# Reading a nanobody interface on a Persephonella PH domain-containing protein

The nanobody studied here covers a patch of strands and loops, with a helix at one edge, on a PH domain-containing protein from Persephonella. This surface mixes charged side chains with exposed hydrophobic ones.

Target sequence: MFVQIDEGVYINSDMVTAVELSVVSSEPYGEIFRWAFYTNAGEKSVFFSKDFDSREEAENWFENIRFMINKG

Starting nanobody sequence: QVQLVESGGGVVQPGRSLRLSCAASGFTFSDNRMGWYRQAPGKQRELVASIYASGSRTNYADSVKGRFTISRDNSKNTMYLQMNSLKPEDTAVYYCAKFRLVGYTLREYWGQGTQVTVSS

A model of the two together, with the target as the first chain:
């Protein structure tokens, strides 16, 4: 199944091997949250979700994605 | 295609106000943090103000706190900078910017800029 994780970015959920929350700090902007989806695809093995302002927003988004993947 | 178009710059006397606008297109505006940068002649570009994608949090450079206000209207894909009590040191080209991570680096896209000149 192809699942959209960002504008113009789709992953095949069957090829995802791991998912982790990625947090990047950039002063003075603070922390930026996003999900990293690891795949077994050739040279590009990681795909990132859209950016989130907070951990809570990122986690809520992931719960919706996980629910959709499980339904599919 | 990402487009950021600034407007509202001009020449004004010290103590006066200007309001800058940034019209955005070609991306999901409500998913992106935004900000205003400025660059004075012979100086490095500096962040003036930034705003979270939802608009829930703003940040300001110390030199503009209390004088400048950043805001956004996600329904109109537009960001604003209200600049009050302008000083000669505020003279610069002001750039609308969007931020997003590319890899592990925060990348900035800028518009063409709008000139603000504060002189007596």
């Amino acid at each position: 199944m192809f699942v959209q994780i960002d504008e113009g970015v789709y992953i095949n959920s069957d090829m995802v091997t791991a998912v982790e929350l990625s947090v990047v700090s950039s002063e003075p902007y603070g922390e930026i949250f996003r999900w990293a989806f690891y795949t077994n695809a050739g040279e590009k093995s990681v795909f990132f979700s859209k950016d989130f302002d907070s951990r809570e927003e990122a986690e809520n988004w992931f719960e919706n994605i996980r629910f959709m993947i499980n339904k599919g | 295609q990402v487009q950021l178009v600034e407007s509202g710059g001009g020449v004004v006397q010290p103590g006066r106000s200007l309001r800058l606008s940034c019209a955005a297109s070609g991306f999901t505006f409500s998913d992106n943090r935004m900000g205003w940068y400025r660059q004075a002649p012979g100086k490095q570009r500096e962040l003036v103000a930034s705003i979270y994608a939802s608009g829930s949090r703003t940040n300001y450079a110390d030199s503009v706190k209390g004088r400048f206000t950043i805001s956004r209207d996600n329904s109109k894909n537009t960001m604003y900078l209200q600049m009050n009590s302008l000083k000669p040191e505020d003279t610069a080209v002001y750039y609308c910017a969007k931020f997003r991570l590319v890899g592990y680096t925060l990348r900035e896209y800028w518009g063409q800029g709008t000139q603000v000149t504060v002189s007596s």

Every structure and every effect on binding comes from a computational prediction, and none is measured. Residues are numbered sequentially along each chain, without an antibody numbering scheme. All substitutions are in the binder, and each mutant is compared with its parent, the best design so far.

## CDR3 and its neighbours

Binder R57 has no steady target contact, while E108 hydrogen-bonds to target Y29. Does R57K/E108R bind more poorly than the parent, as a colleague suggests?

No, it is predicted to bind more strongly, and it becomes the parent. R108 keeps the bond to Y29, K57 makes no lasting contact, and binder S54 gains a hydrogen bond to target D53. These contacts do not clearly explain the gain.

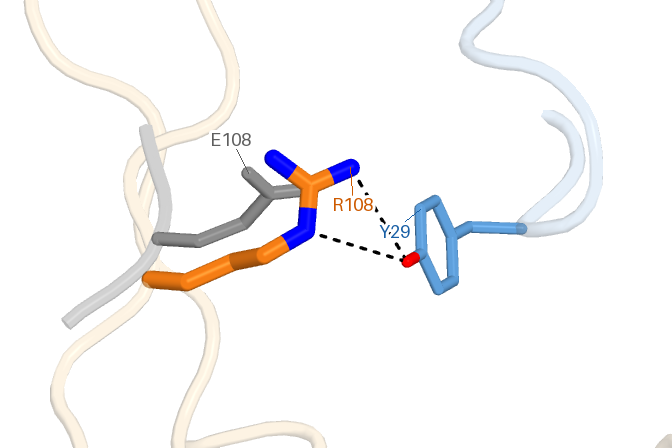
E108R is shown beside target Y29, with the old side chain gray, the new one orange and the target blue. Here and below, any dashes link polar atoms that lie close in one sampled model; some don't hold up in repeat predictions, and the text doesn't count them.

Binder D31 forms a salt bridge with target K50. Binder L101 nestles among target V24, I32, R34 and D51, with a backbone hydrogen bond to D51. Would D31E/L101E be a gain or a loss?

A large predicted loss. No reliable bound arrangement emerges. D31E preserves its charge, so the likelier cause is a carboxylate entering leucine's partly hydrophobic site beside acidic D51.

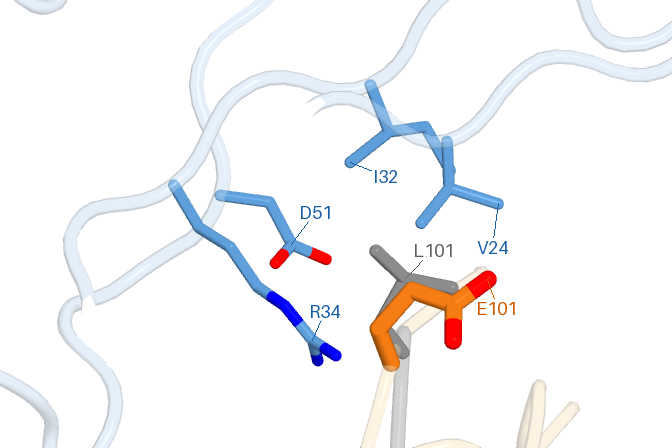
L101E is shown with target V24, I32, R34 and D51.

## CDR2 and the surrounding contacts

Binder A53 makes a backbone hydrogen bond to target D53, and binder Y104 rests against target F48. Is A53R/Y104T tolerated without loss of affinity?

No, predicted affinity falls. R53 keeps the backbone bond and forms a salt bridge with target E57, but approaches the positive target K50. T104 only grazes target V24 and R34, and binder S54 stops bonding to D53. Charge repulsion and the lost aromatic contact may both contribute.

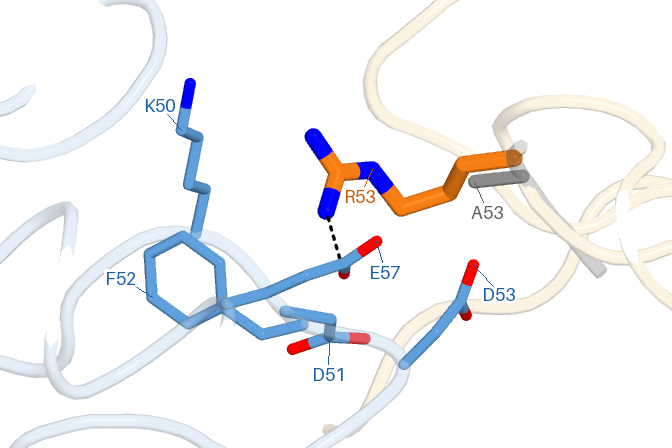
A53R is shown with target K50, D53 and E57.

Binder T28 hydrogen-bonds to target E7 through both backbone and side chain, while binder A53 bonds to target D53. Does T28N/A53Y make the association less stable?

Yes, the modelled association is far less stable, with no dependable placement of the binder. Tyrosine may crowd the loop around D53, although the effects of the two substitutions cannot be separated here.

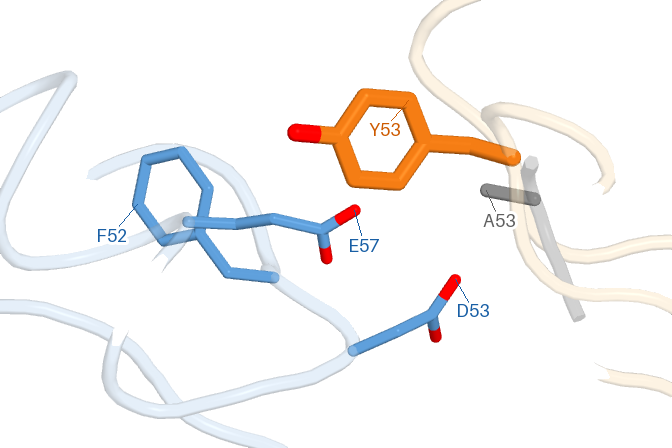
A53Y is shown with target F52, D53 and E57.

Binder Y52 lies against target D53, and binder T28 bonds to target E7. Is a colleague right to expect poorer binding from T28N/Y52H?

Yes, predicted binding is weaker. N28 retains only the backbone bond to E7. H52 still meets D53, but binder S54 loses its bonds there. The missing threonine hydroxyl or the smaller ring could be responsible. Since this mutant still docks, T28N alone probably does not explain the previous collapse.

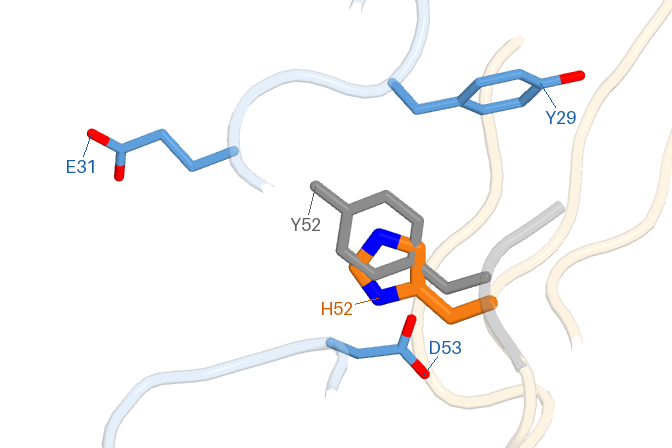
Y52H is shown with target Y29, E31 and D53.

Binder Y52 touches target D53, and binder F99 leans on target Y29. Would Y52D/F99L help or hurt binding?

It is predicted to hurt. Both contacts persist, but D52 brings a negative charge close to D53. Binder R33 gains a salt bridge to target D51 while losing its bonds to the backbone of target Y29 and E31. Repulsion plausibly disturbs this region, though F99L may share the cost.

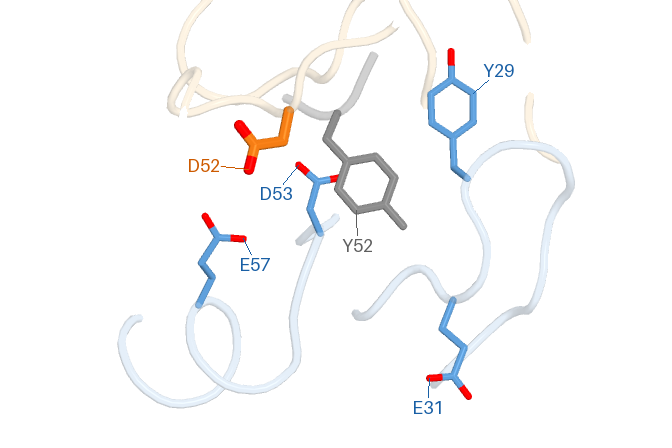
Y52D is shown with target Y29, E31, D53 and E57.

## Around target P28 and D51

Binder N59 only brushes target P28, while binder R100 forms salt bridges with target D6 and D51. Can the binder accept N59F/R100K without losing affinity?

Yes, and predicted affinity even improves, so this mutant becomes the parent. F59 settles against P28, and K100 preserves the salt bridges. Aromatic rings pair well with proline, which suggests a reason, although neither substitution is tested alone.

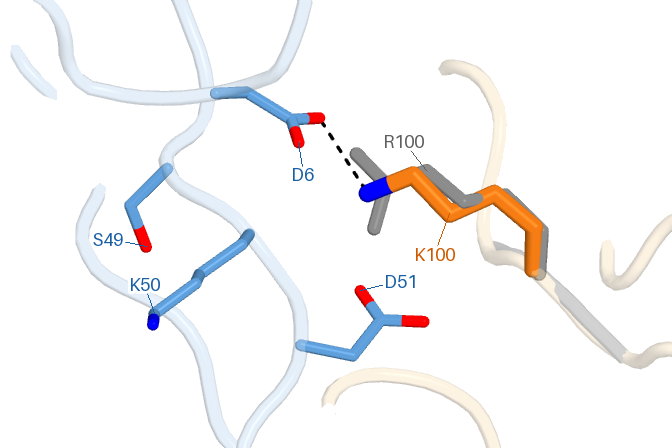
R100K is shown with target D6 and D51.

Binder S50 scarcely reaches target Y29, and binder Y52 contacts target D53. Does S50W/Y52W destabilize the association?

No, the computed association becomes more stable, and both substitutions pass into the parent. W50 covers target P28 and Y29 and hydrogen-bonds to the P28 backbone. W52 stays against D53, and binder R108 now also leans on Y29. The fuller packing probably outweighs a hydrogen bond lost between binder S54 and D53.

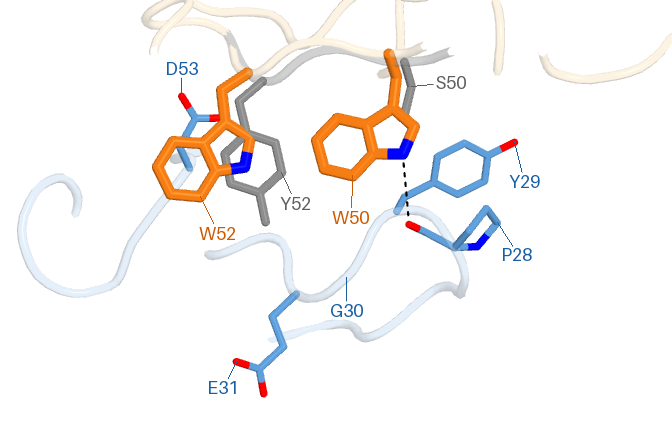
S50W/Y52W is shown with target P28, Y29 and D53.

Binder L101 sits among target V24, I32, R34 and D51, and binder G103 makes a backbone hydrogen bond to R34. A colleague thinks L101D/G103Q binds more poorly. Is that so?

Yes, predicted binding is far weaker. D101 trades leucine's contacts for a salt bridge with R34, Q103 touches target K44 instead of R34, and binder L106 leaves target S26 and Y29. A new charge pair apparently cannot make up for the original fit of CDR3.

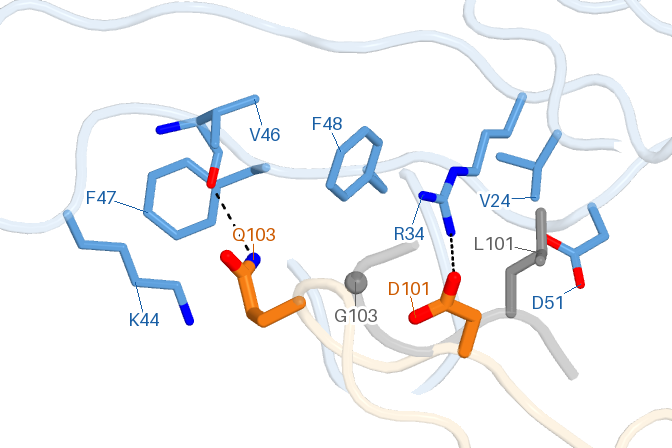
L101D/G103Q is shown with target V24, R34, K44 and D51.

## CDR1 and the target backbone

Binder R33 hydrogen-bonds to the backbone of target Y29, E31 and D53 and forms a salt bridge with D53. Binder L106 lies against target S26, Y29 and I32. Is R33H/L106Q a gain or a loss?

A large computed loss, leaving no trustworthy complex. Histidine lacks arginine's reach and is usually neutral, while glutamine is more polar than leucine. Either could undermine the interface.

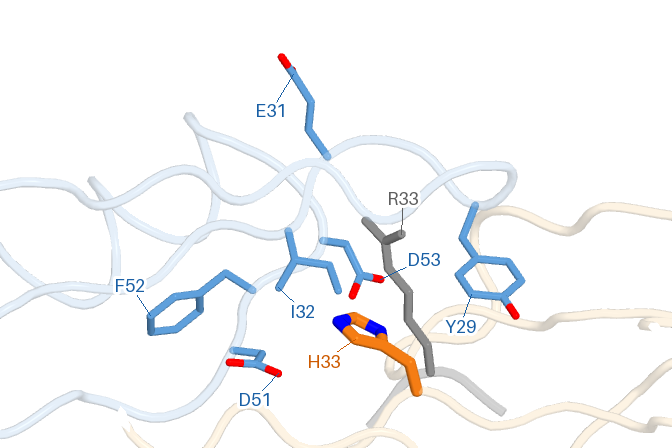
R33H is shown with target Y29, E31 and D53.

Binder F27 only skims target E7, whereas binder R33 bonds to target Y29, E31 and D53. Is F27V/R33G tolerated with affinity intact?

No, predicted affinity drops sharply, and the binder's position becomes uncertain. Removing arginine's side chain is the likely cause, though F27 may also support the shape of CDR1.

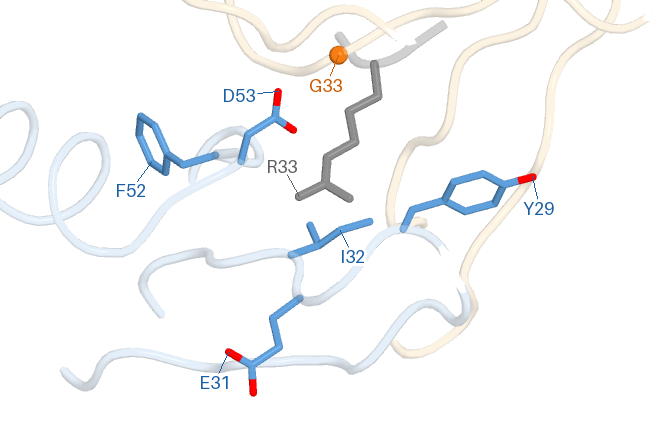
R33G is shown with target Y29, E31 and D53.

The parent links binder R33 to target Y29, E31 and D53, and binder G103 to target R34. Does R33E/G103S make the complex less stable?

Yes, far less stable in the prediction, with no convincing binding mode. Glutamate cannot donate arginine's hydrogen bonds and probably repels D53. Serine may also restrict a backbone shape that glycine allows.

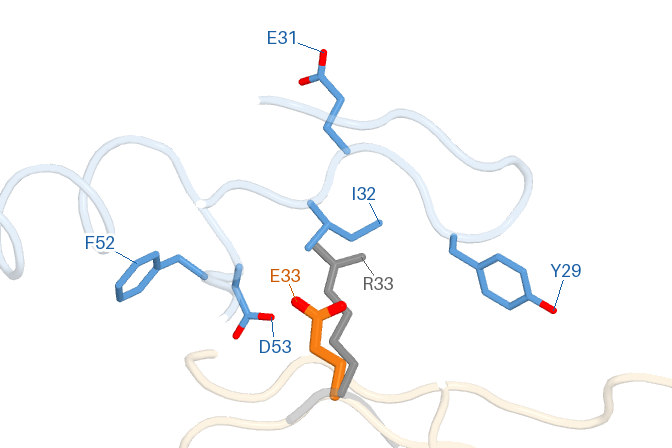
R33E, laid onto the parent's pose, is shown with target Y29, E31 and D53.

F27D/R33G changes the binder residue that skims target E7 and the arginine that bonds to target Y29, E31 and D53. Should you agree with a colleague who expects weaker binding?

Yes, modelled binding is much weaker, and no reliable arrangement appears. Every mutant lacking R33 fares this way, whatever its other substitution, which points to the arginine without isolating it.

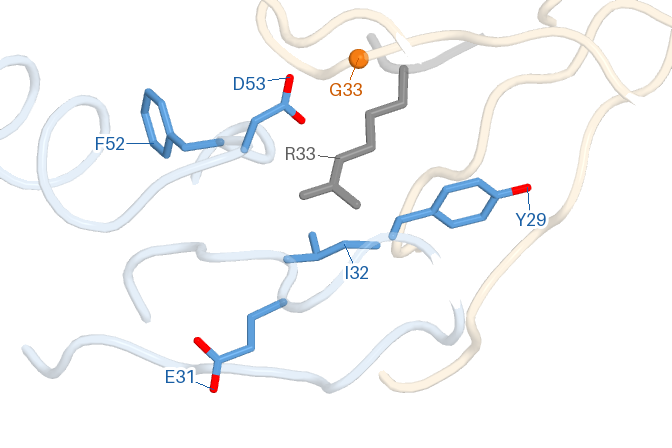
R33G is shown amid target Y29, E31, I32, F52 and D53.

## Across the target's loops and strands

Binder T28 hydrogen-bonds to target E7, and binder F59 rests on target P28. Would T28P/F59R strengthen or weaken binding?

It is predicted to weaken it greatly. The new proline touches E7 without hydrogen bonding, and R59 bonds to the backbone of target P28 instead of covering that residue. Binder K100 also loses its salt bridge to target D51. Proline's lack of a hydrogen-bond donor and the missing aromatic ring may both matter.

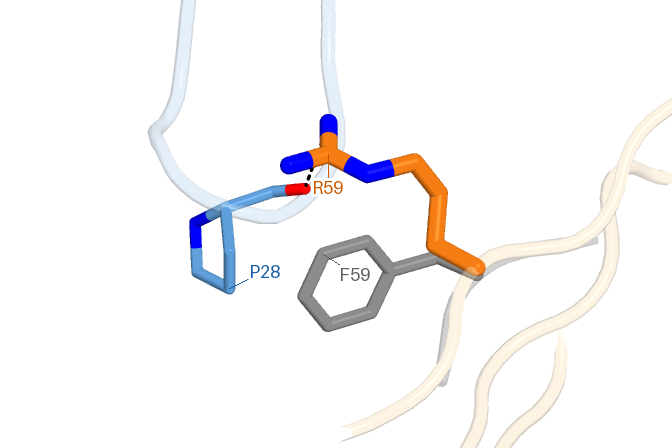
F59R is shown with target P28.

Binder W50 covers target P28 and Y29 and bonds to the P28 backbone, while binder W52 meets target D53. Does W50L/W52K preserve affinity?

No, much of the predicted affinity is lost. L50 and K52 touch the same residues, but the bond to P28 disappears, as do backbone hydrogen bonds linking binder R33 and S54 to D53. Broad rings seem to support this region better, even though lysine's charge complements D53.

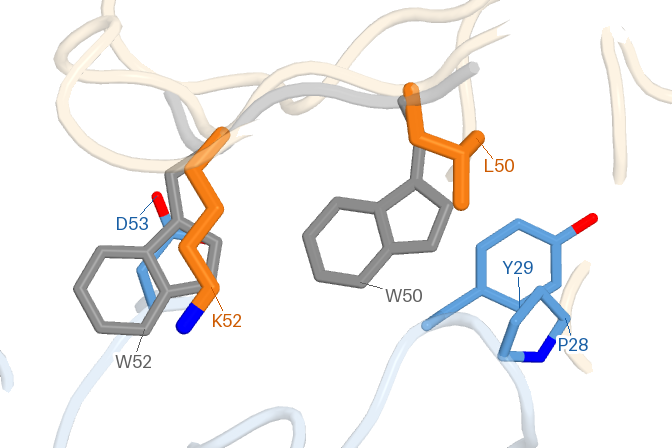
W50L/W52K is shown with target P28, Y29 and D53.

Binder L101 contacts target V24, I32, R34 and D51, and binder Y104 lies on target F48. Does L101Y/Y104A loosen the association?

Yes, computed stability falls. Y101 keeps most of leucine's contacts, but A104 loses F48 and only grazes R34. Binder F59 also leaves target P28. Losing the ring at 104 may cost packing, while the bulkier Y101 may shift the binder.

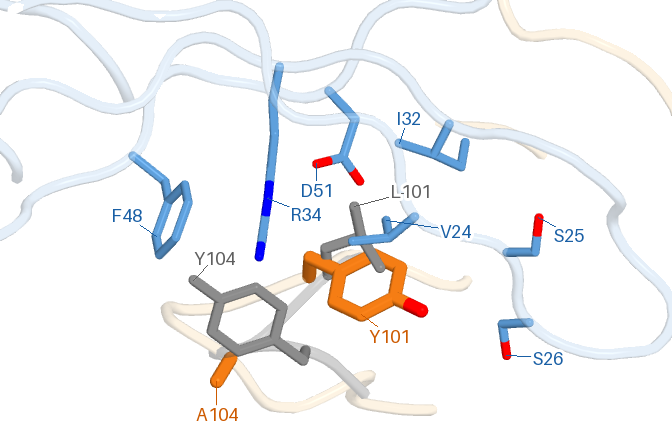
L101Y/Y104A is shown with target V24, I32, R34 and F48.

## The whole interface

The best design overall carries S50W/Y52W/R57K/N59F/R100K/E108R and is predicted to bind far better than the start, with a confidently modelled interface.

Final sequence: QVQLVESGGGVVQPGRSLRLSCAASGFTFSDNRMGWYRQAPGKQRELVAWIWASGSKTFYADSVKGRFTISRDNSKNTMYLQMNSLKPEDTAVYYCAKFKLVGYTLRRYWGQGTQVTVSS

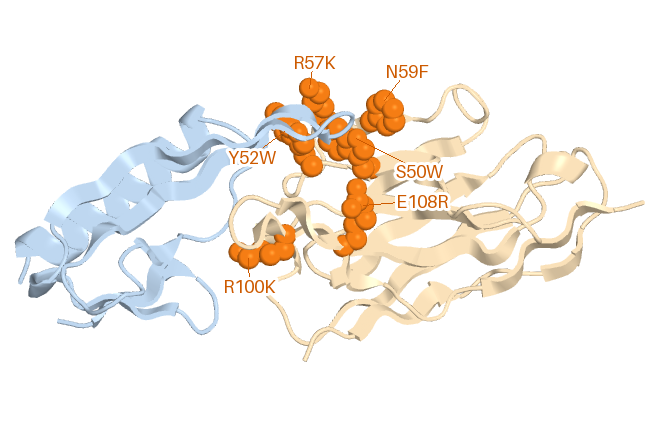
The final complex shows the target in pale blue, the binder in pale orange and the side chains that differ from the start as orange spheres.

The predictions favor a binder with arginine at 33, reaching target D53 and the nearby backbone, and with aromatic rings in CDR2: tryptophan at 50 over target P28 and Y29, phenylalanine at 59 on P28, and tryptophan at 52 beside D53. In CDR3, they favor leucines at 101 and 106 around target I32, glycine at 103, and tyrosine at 104 against target F48. Binder T28, K100 and R108 supply polar links to target E7, the D6 and D51 pair, and Y29, respectively.

Because the substitutions come in pairs, each preference is an inference. On that basis, the predictions argue against replacing binder R33 or T28, placing acids at 52 or 101, adding bulk at 53, or trading hydrophobic packing for an isolated salt bridge or hydrogen bond.